Interviewer: What is the target?

Designer: A BolA/IbaG family iron-sulfur metabolism protein from Sphingomonadales. The site spans a helix, a strand and nearby loops.

Interviewer: The target sequence is: MTVAQEMETLLKGAFAPSKLEIINDSAKHSGHSGDDGSGESHFTIVIESEHFSGVSRLNRQRKINGALGDIPGQRVHALAIKASAPDE

Our starting minibinder, 63 residues long, is: NMLVVAEAPDGVDIMTTAESEAEGVAYIRRNYPDYVLTHELQLDPERPGRPVILVIAPRPKNQ

Modelled complex:
Amino acid sequence: MTVAQEMETLLKGAFAPSKLEIINDSAKHSGHSGDDGSGESHFTIVIESEHFSGVSRLNRQRKINGALGDIPGQRVHALAIKASAPDE
Amino acid sequence: NMLVVAEAPDGVDIMTTAESEAEGVAYIRRNYPDYVLTHELQLDPERPGRPVILVIAPRPKNQ
């Protein structure tokens, strides 16, 4: 199971998103200080969920960080995240 | 390590960790060169679990 598949499972379970896209950006960061050579160091996540309605940008990130467990900062170096609610 | 969140006006937030605020800024500049730092916002850096907030913007074309 890839890290992207794990994140997809966790985010679907936590947020039941109406939109979820996970893009591996590790090749764009190859040779940078954050690259560990794994090919799974940097991702872009686009997620849309009603769970984010009325939730501040920071609290959306806190919710996503909580749902992903030990993945952010431990198993991946960086996540670029666009979190939105359907009515935005 | 501390959690670093860099907020962009297009709704994209970059989440990473760093040993210090300065290292977090350097990380963002090195790894996300299409963005520039506009300012730092720290709401409460002394509280556990509160991230360091950076404000970034897409690099302008034709400066």
């Amino acid at each position: 199971m890839t890290v992207a598949q794990e994140m997809e499972t966790l985010l679907k379970g936590a947020f039941a998103p109406s939109k979820l896209e996970i893009i591996n950006d590790s090749a764009k960061h190859s040779g940078h200080s954050g690259d560990d050579g794994s090919g799974e160091s940097h991702f872009t996540i686009v997620i849309e969920s009603e769970h984010f309605s009325g939730v501040s940008r920071l609290n959306r990130q806190r919710k996503i960080n909580g749902a992903l467990g030990d993945i952010p900062g431990q198993r991946v170096h960086a996540l670029a995240i666009k979190a939105s609610a359907p009515d935005e | 390590n501390m959690l670093v969140v860099a907020e962009a006006p297009d709704g994209v937030d970059i989440m990473t960790t760093a040993e210090s605020e300065a290292e977090g800024v350097a990380y963002i500049r090195r790894n996300y060169p299409d963005y520039v730092l506009t300012h730092e916002l720290q709401l409460d850096p002394e509280r556990p679990g509160r991230p360091v907030i950076l404000v970034i913007a897409p690099r302008p074309k034709n400066q």

Designer: Every structure and change in binding we discuss is predicted, not measured.

Interviewer: Does I53D make this binder stickier?

Designer: Yes, it is predicted to be stickier. On the binder's fourth strand, Ile53 rests against target Leu58, whereas Asp53 forms a salt bridge with target Arg62. That charge pairing probably outweighs the lost hydrophobic contact. This becomes the working design.

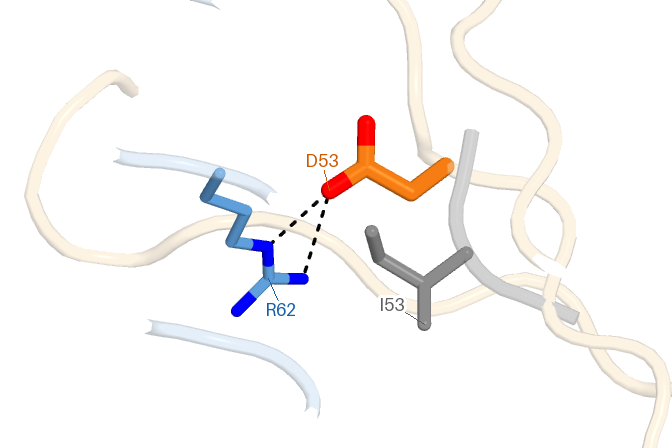
I53D beside target Arg62, with the old side chain gray, the new one orange and the target blue. Dashes in these pictures mark polar contacts in a single prediction; the discussion ignores those that don't recur across predictions.

Interviewer: Do V12I, Y27Q and L43D weaken or strengthen its grip?

Designer: Neither, the modelled grip is essentially unchanged. Binder Ile12 keeps valine's contact with target Ala80, adding Lys82 and a backbone hydrogen bond to Arg57. Binder Gln27 loses tyrosine's contact with target Ala78, and binder Asp43 finds no lasting partner. Gains and losses may cancel, and the working design stays.

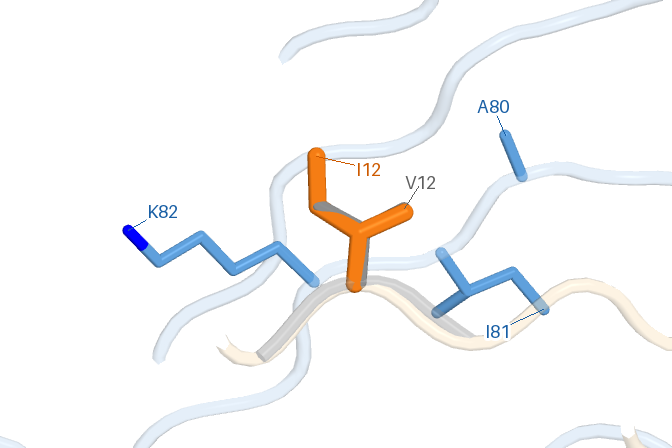
V12I with target Ala80, Ile81 and Lys82.

Interviewer: Is the variant with M15Y and T16L a stronger binder?

Designer: No, it is predicted to be weaker, so we leave it. On the binder's second strand, flexible Met15 fits against target Ile64, Asn65 and Pro72, contacts the rigid tyrosine loses. Binder Leu16 lacks threonine's hydroxyl and loses the hydrogen bond to target His77's backbone. Either swap could be responsible.

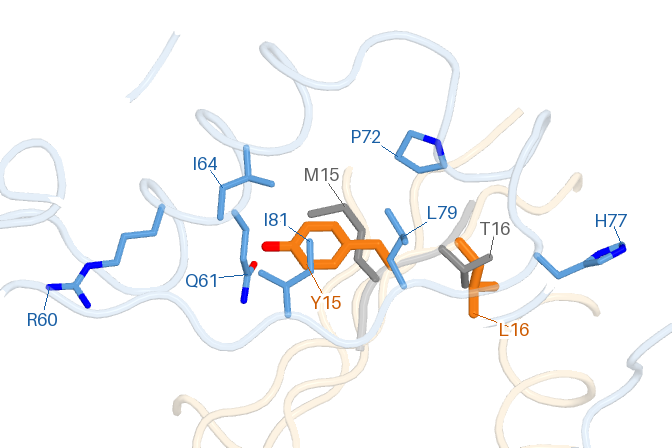
M15Y and T16L with target residues including Ile64, Pro72 and His77.

Interviewer: Do D13R and D53L compromise binding?

Designer: Yes, severely in the prediction, so both are dropped. Binder Asp13 and Asp53 pair with target Arg57 and Arg62, respectively. The variant cannot be placed reliably, but removing both acids and adding a positive charge plausibly suits those arginines poorly.

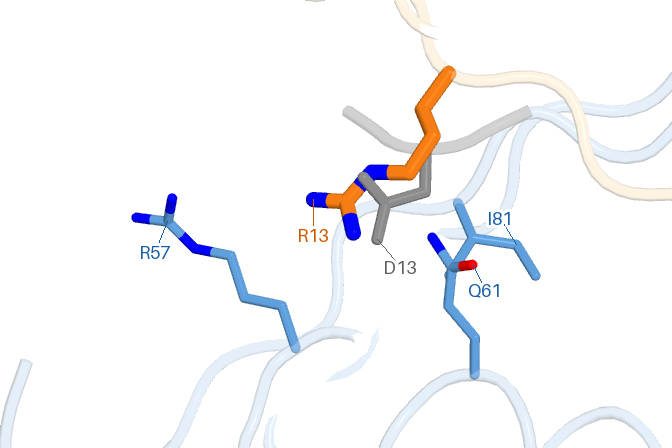
D13R with target Arg57, Gln61 and Ile81.

Interviewer: Can G11Y be regarded as beneficial?

Designer: No, it is computed to be highly detrimental. Gly11, on the binder's second strand, only grazes target Arg57, Ile81 and Lys82. With tyrosine, no convincing complex emerges. There may be no room for a ring, or the backbone may need glycine's flexibility. Glycine stays.

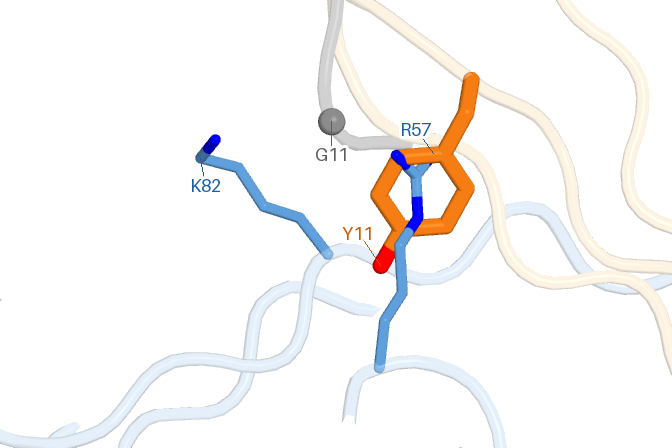
G11Y overlaid on the earlier pose, near target Arg57 and Lys82.

Interviewer: With Q42I, should we expect improvement?

Designer: No, expect no meaningful change. Gln42, on the binder's third strand, makes a backbone hydrogen bond to target Arg62, while isoleucine holds no persistent contact. That bond seems dispensable here, and the working design stands.

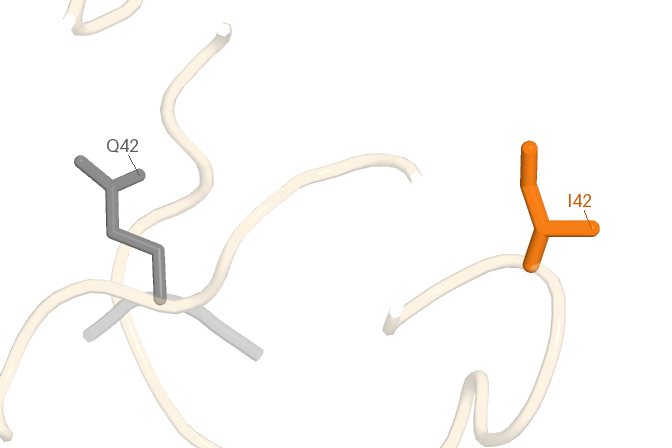
Q42I, with no target residue near enough to draw.

Interviewer: Do D13S, R30D and D44G make it stickier?

Designer: No, far less sticky by prediction, and none is kept. In the working design, binder Asp13 and Asp44 form salt bridges with target Arg57 and Arg62, and binder Arg30 hydrogen-bonds to target Ser33. The variant has no trustworthy placement. Losing the acids is a likely cause, though this trial cannot separate the swaps.

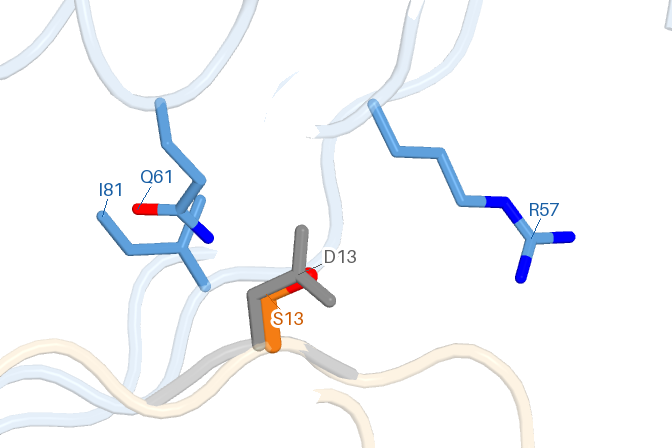
D13S with target Arg57, Gln61 and Ile81.

Interviewer: Does D53Y weaken or strengthen the grip?

Designer: It greatly weakens the predicted grip. The salt bridge to target Arg62 disappears, and tyrosine establishes nothing in its place. This supports the idea that charge matters more than bulk here, and the binder keeps Asp53.

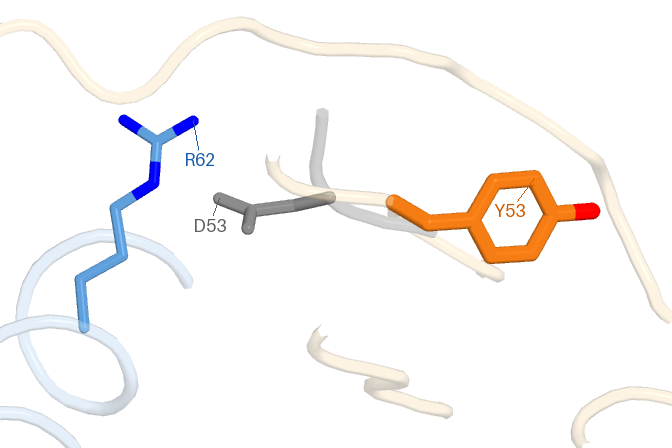
D53Y with target Arg62.

Interviewer: Is the variant with Q42I, L43P and A57Y stronger?

Designer: Yes, it is predicted to be far stronger. Binder Ile42 retains the backbone hydrogen bond to target Arg62 and now leans on target Leu58. Where binder Leu43 only brushes that arginine, Pro43 bonds to it through the backbone. Binder position 57 has no steady contact either way. Since Q42I alone changes little, proline may stiffen the loop and position the isoleucine, but no swap earns sole credit. All three join the working design.

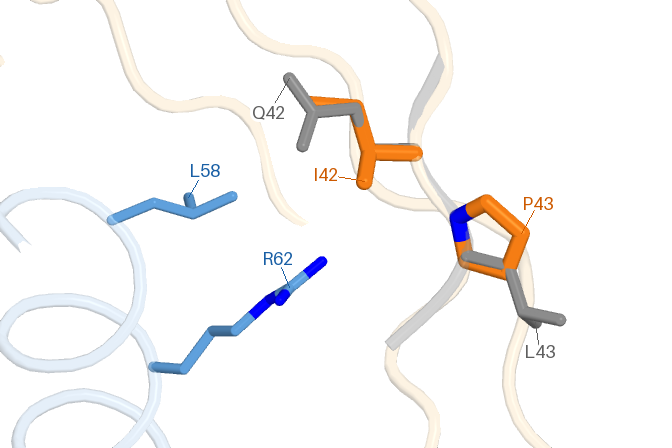
Q42I and L43P with target Leu58 and Arg62.

Interviewer: Do A8F and T17H compromise binding relative to that design?

Designer: No, they are a predicted improvement, and both carry forward. Binder His17 trades threonine's hydrogen bond to target Gln74 for one to Asn65, and lies against target Pro72 as well as Gly73. Binder Phe8 simply keeps alanine's backbone bond to target Arg57. The contacts point toward histidine's polar ring, without isolating it.

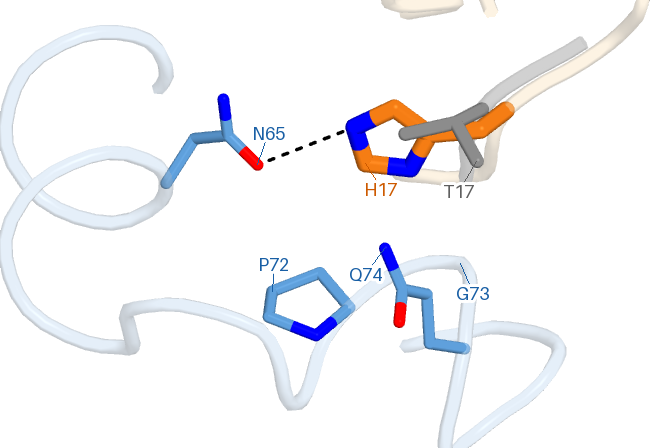
T17H with target Asn65, Pro72, Gly73 and Gln74.

Interviewer: Are E7W, G11A and D44L beneficial for engaging the target?

Designer: No, they are modelled as highly detrimental and are set aside. Binder Trp7 touches target Leu58 as well as Arg57, but binder Leu44 cannot keep aspartate's salt bridge to target Arg62. Binder Ala11, like glycine, hardly meets the target. Removing two acids beside arginines may explain the decline.

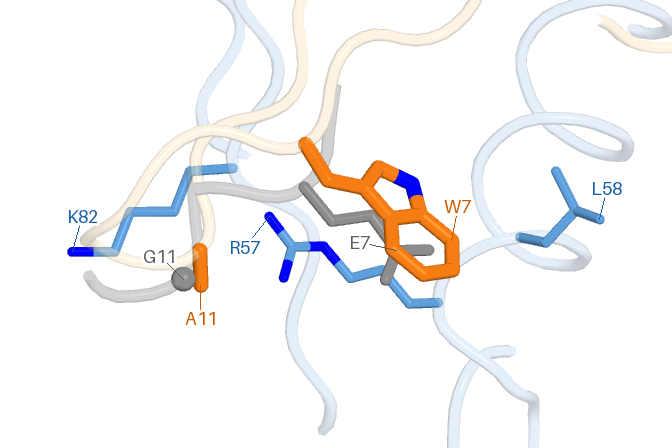
E7W and G11A with target Arg57, Leu58 and Lys82.

Interviewer: If we introduce M15L, should the binder improve?

Designer: No, expect much the same binding. Binder Leu15 gives up target Gln61 and Ile64 but still meets Asn65, Pro72 and Ile81, and keeps the backbone pairing with target Leu79. Another aliphatic side chain apparently suffices, though methionine stays.

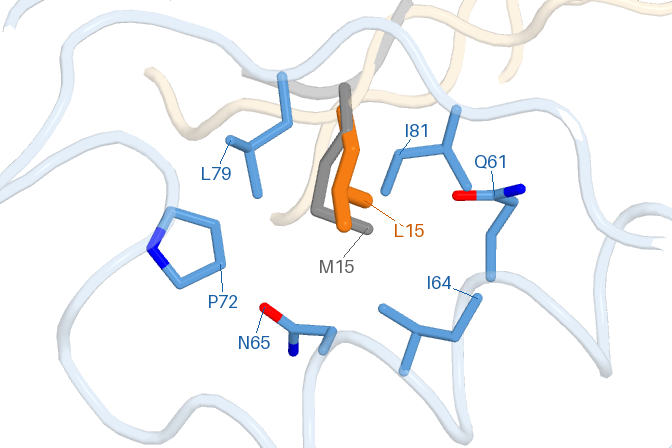
M15L with target Gln61, Ile64, Asn65, Pro72, Leu79 and Ile81.

Interviewer: Do E7I, D13E and Y27Q make it stickier?

Designer: No, it is computed to be far less sticky, so none is adopted. Binder Ile7 still touches target Arg57, and binder Glu13 preserves aspartate's contacts. On the binder's helix, Gln27 replaces tyrosine's hydrogen bond to target His42 with one to His77. Binder Val12 loses its backbone bond to target Arg57. These modest shifts do not readily explain so large a drop.

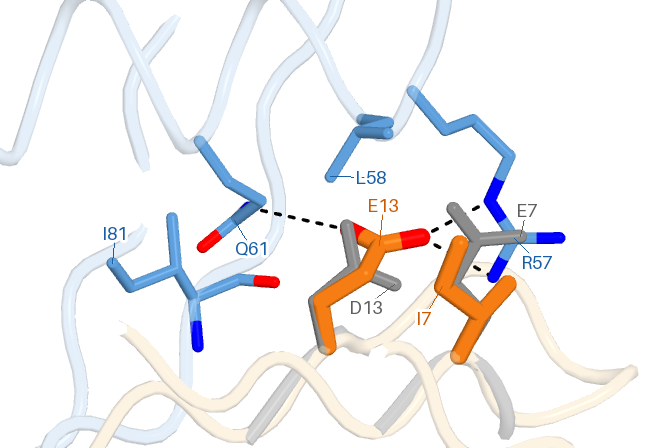
D13E and E7I with target Arg57, Leu58, Gln61 and Ile81.

Interviewer: Do E7D, F8E and P43D loosen or tighten the grip?

Designer: They loosen the predicted grip sharply, and the working design stays. Binder Asp7 gains a salt bridge to target Arg57, and binder positions 8 and 43 keep their backbone bonds. However, binder Val12 loses its bond to that arginine, and binder Asp13 its packing against it. Losing proline's rigidity may also matter. Extra acid alone seems insufficient.

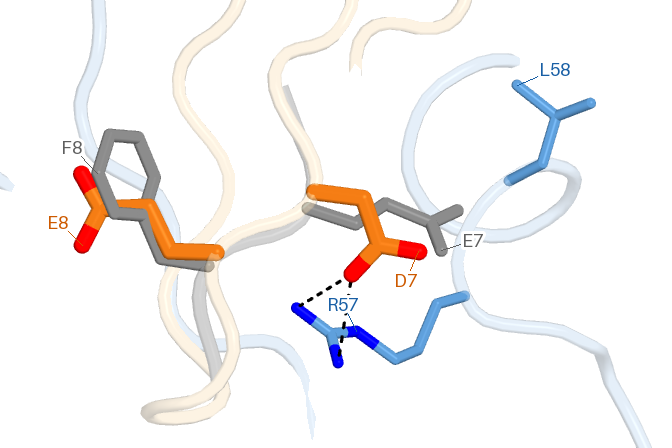
E7D and F8E with target Arg57 and Leu58.

Interviewer: Is the variant with V5I, H17V and N31R stronger?

Designer: No, it is predicted to bind about as well, and is not kept. Binder Ile5, like valine, meets target Leu58 and Gln61. Binder Val17 loses histidine's contacts with target Asn65 and Pro72, while binder Arg31 gains a hydrogen bond to target His29, perhaps compensating.

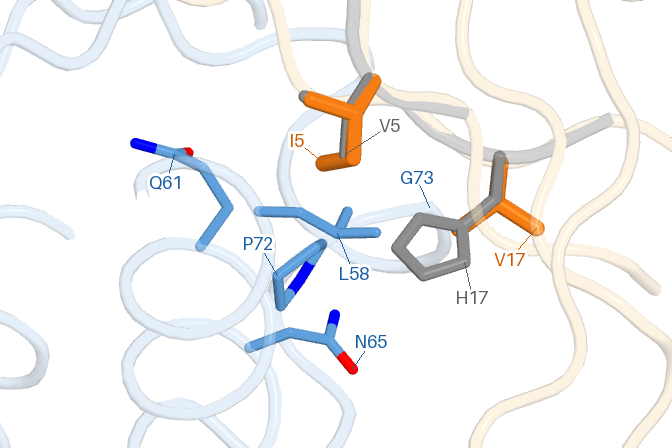
H17V and V5I with target Leu58, Gln61, Asn65, Pro72 and Gly73.

Interviewer: Do R50G and V52P compromise binding?

Designer: No, predicted binding matches the working design, which stays. Neither of these binder loop positions holds onto the target before or after, probably explaining the indifference.

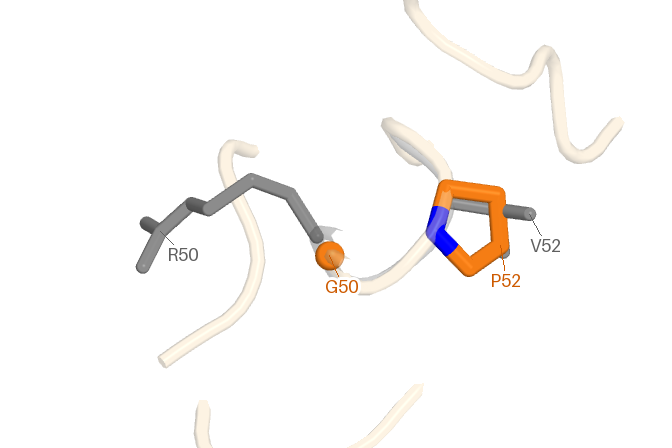
R50G and V52P, with no target residue near enough to draw.

Interviewer: Which design is best overall?

Designer: The one carrying A8F, T17H, Q42I, L43P, I53D and A57Y, predicted to bind far better than the start: NMLVVAEFPDGVDIMTHAESEAEGVAYIRRNYPDYVLTHELIPDPERPGRPVDLVIYPRPKNQ

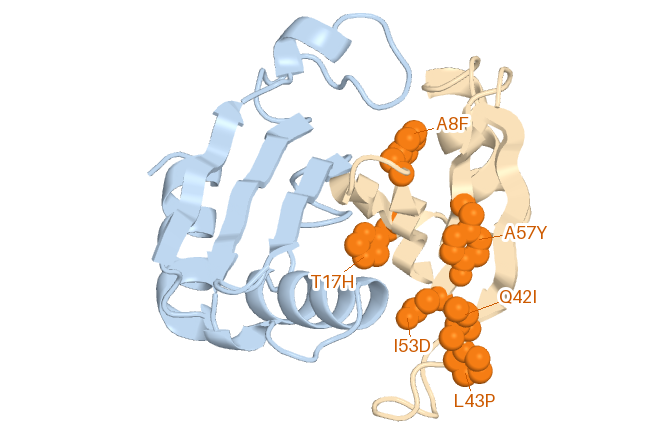
The final complex, with the target pale blue, the binder pale orange and side chains changed from the start as orange spheres.

Interviewer: What does this target want from a binder?

Designer: The predictions favor a strand paired with the target's, joining binder Asp13 and Met15 to target Ile81 and Leu79 through their backbones. Binder position 15 suits methionine or leucine, with Thr16 alongside to offer a hydrogen bond. They also favor well-placed acids: binder Asp13 at target Arg57, and binder Asp44 and Asp53 at target Arg62. Binder Ile42 with Pro43, and Phe8 with His17, belong to favorable combinations, though their separate contributions are uncertain.

The predictions argue against tyrosine at binder positions 11 and 53, and against combinations that strip away those acids or replace binder Glu7, even when a new contact appears.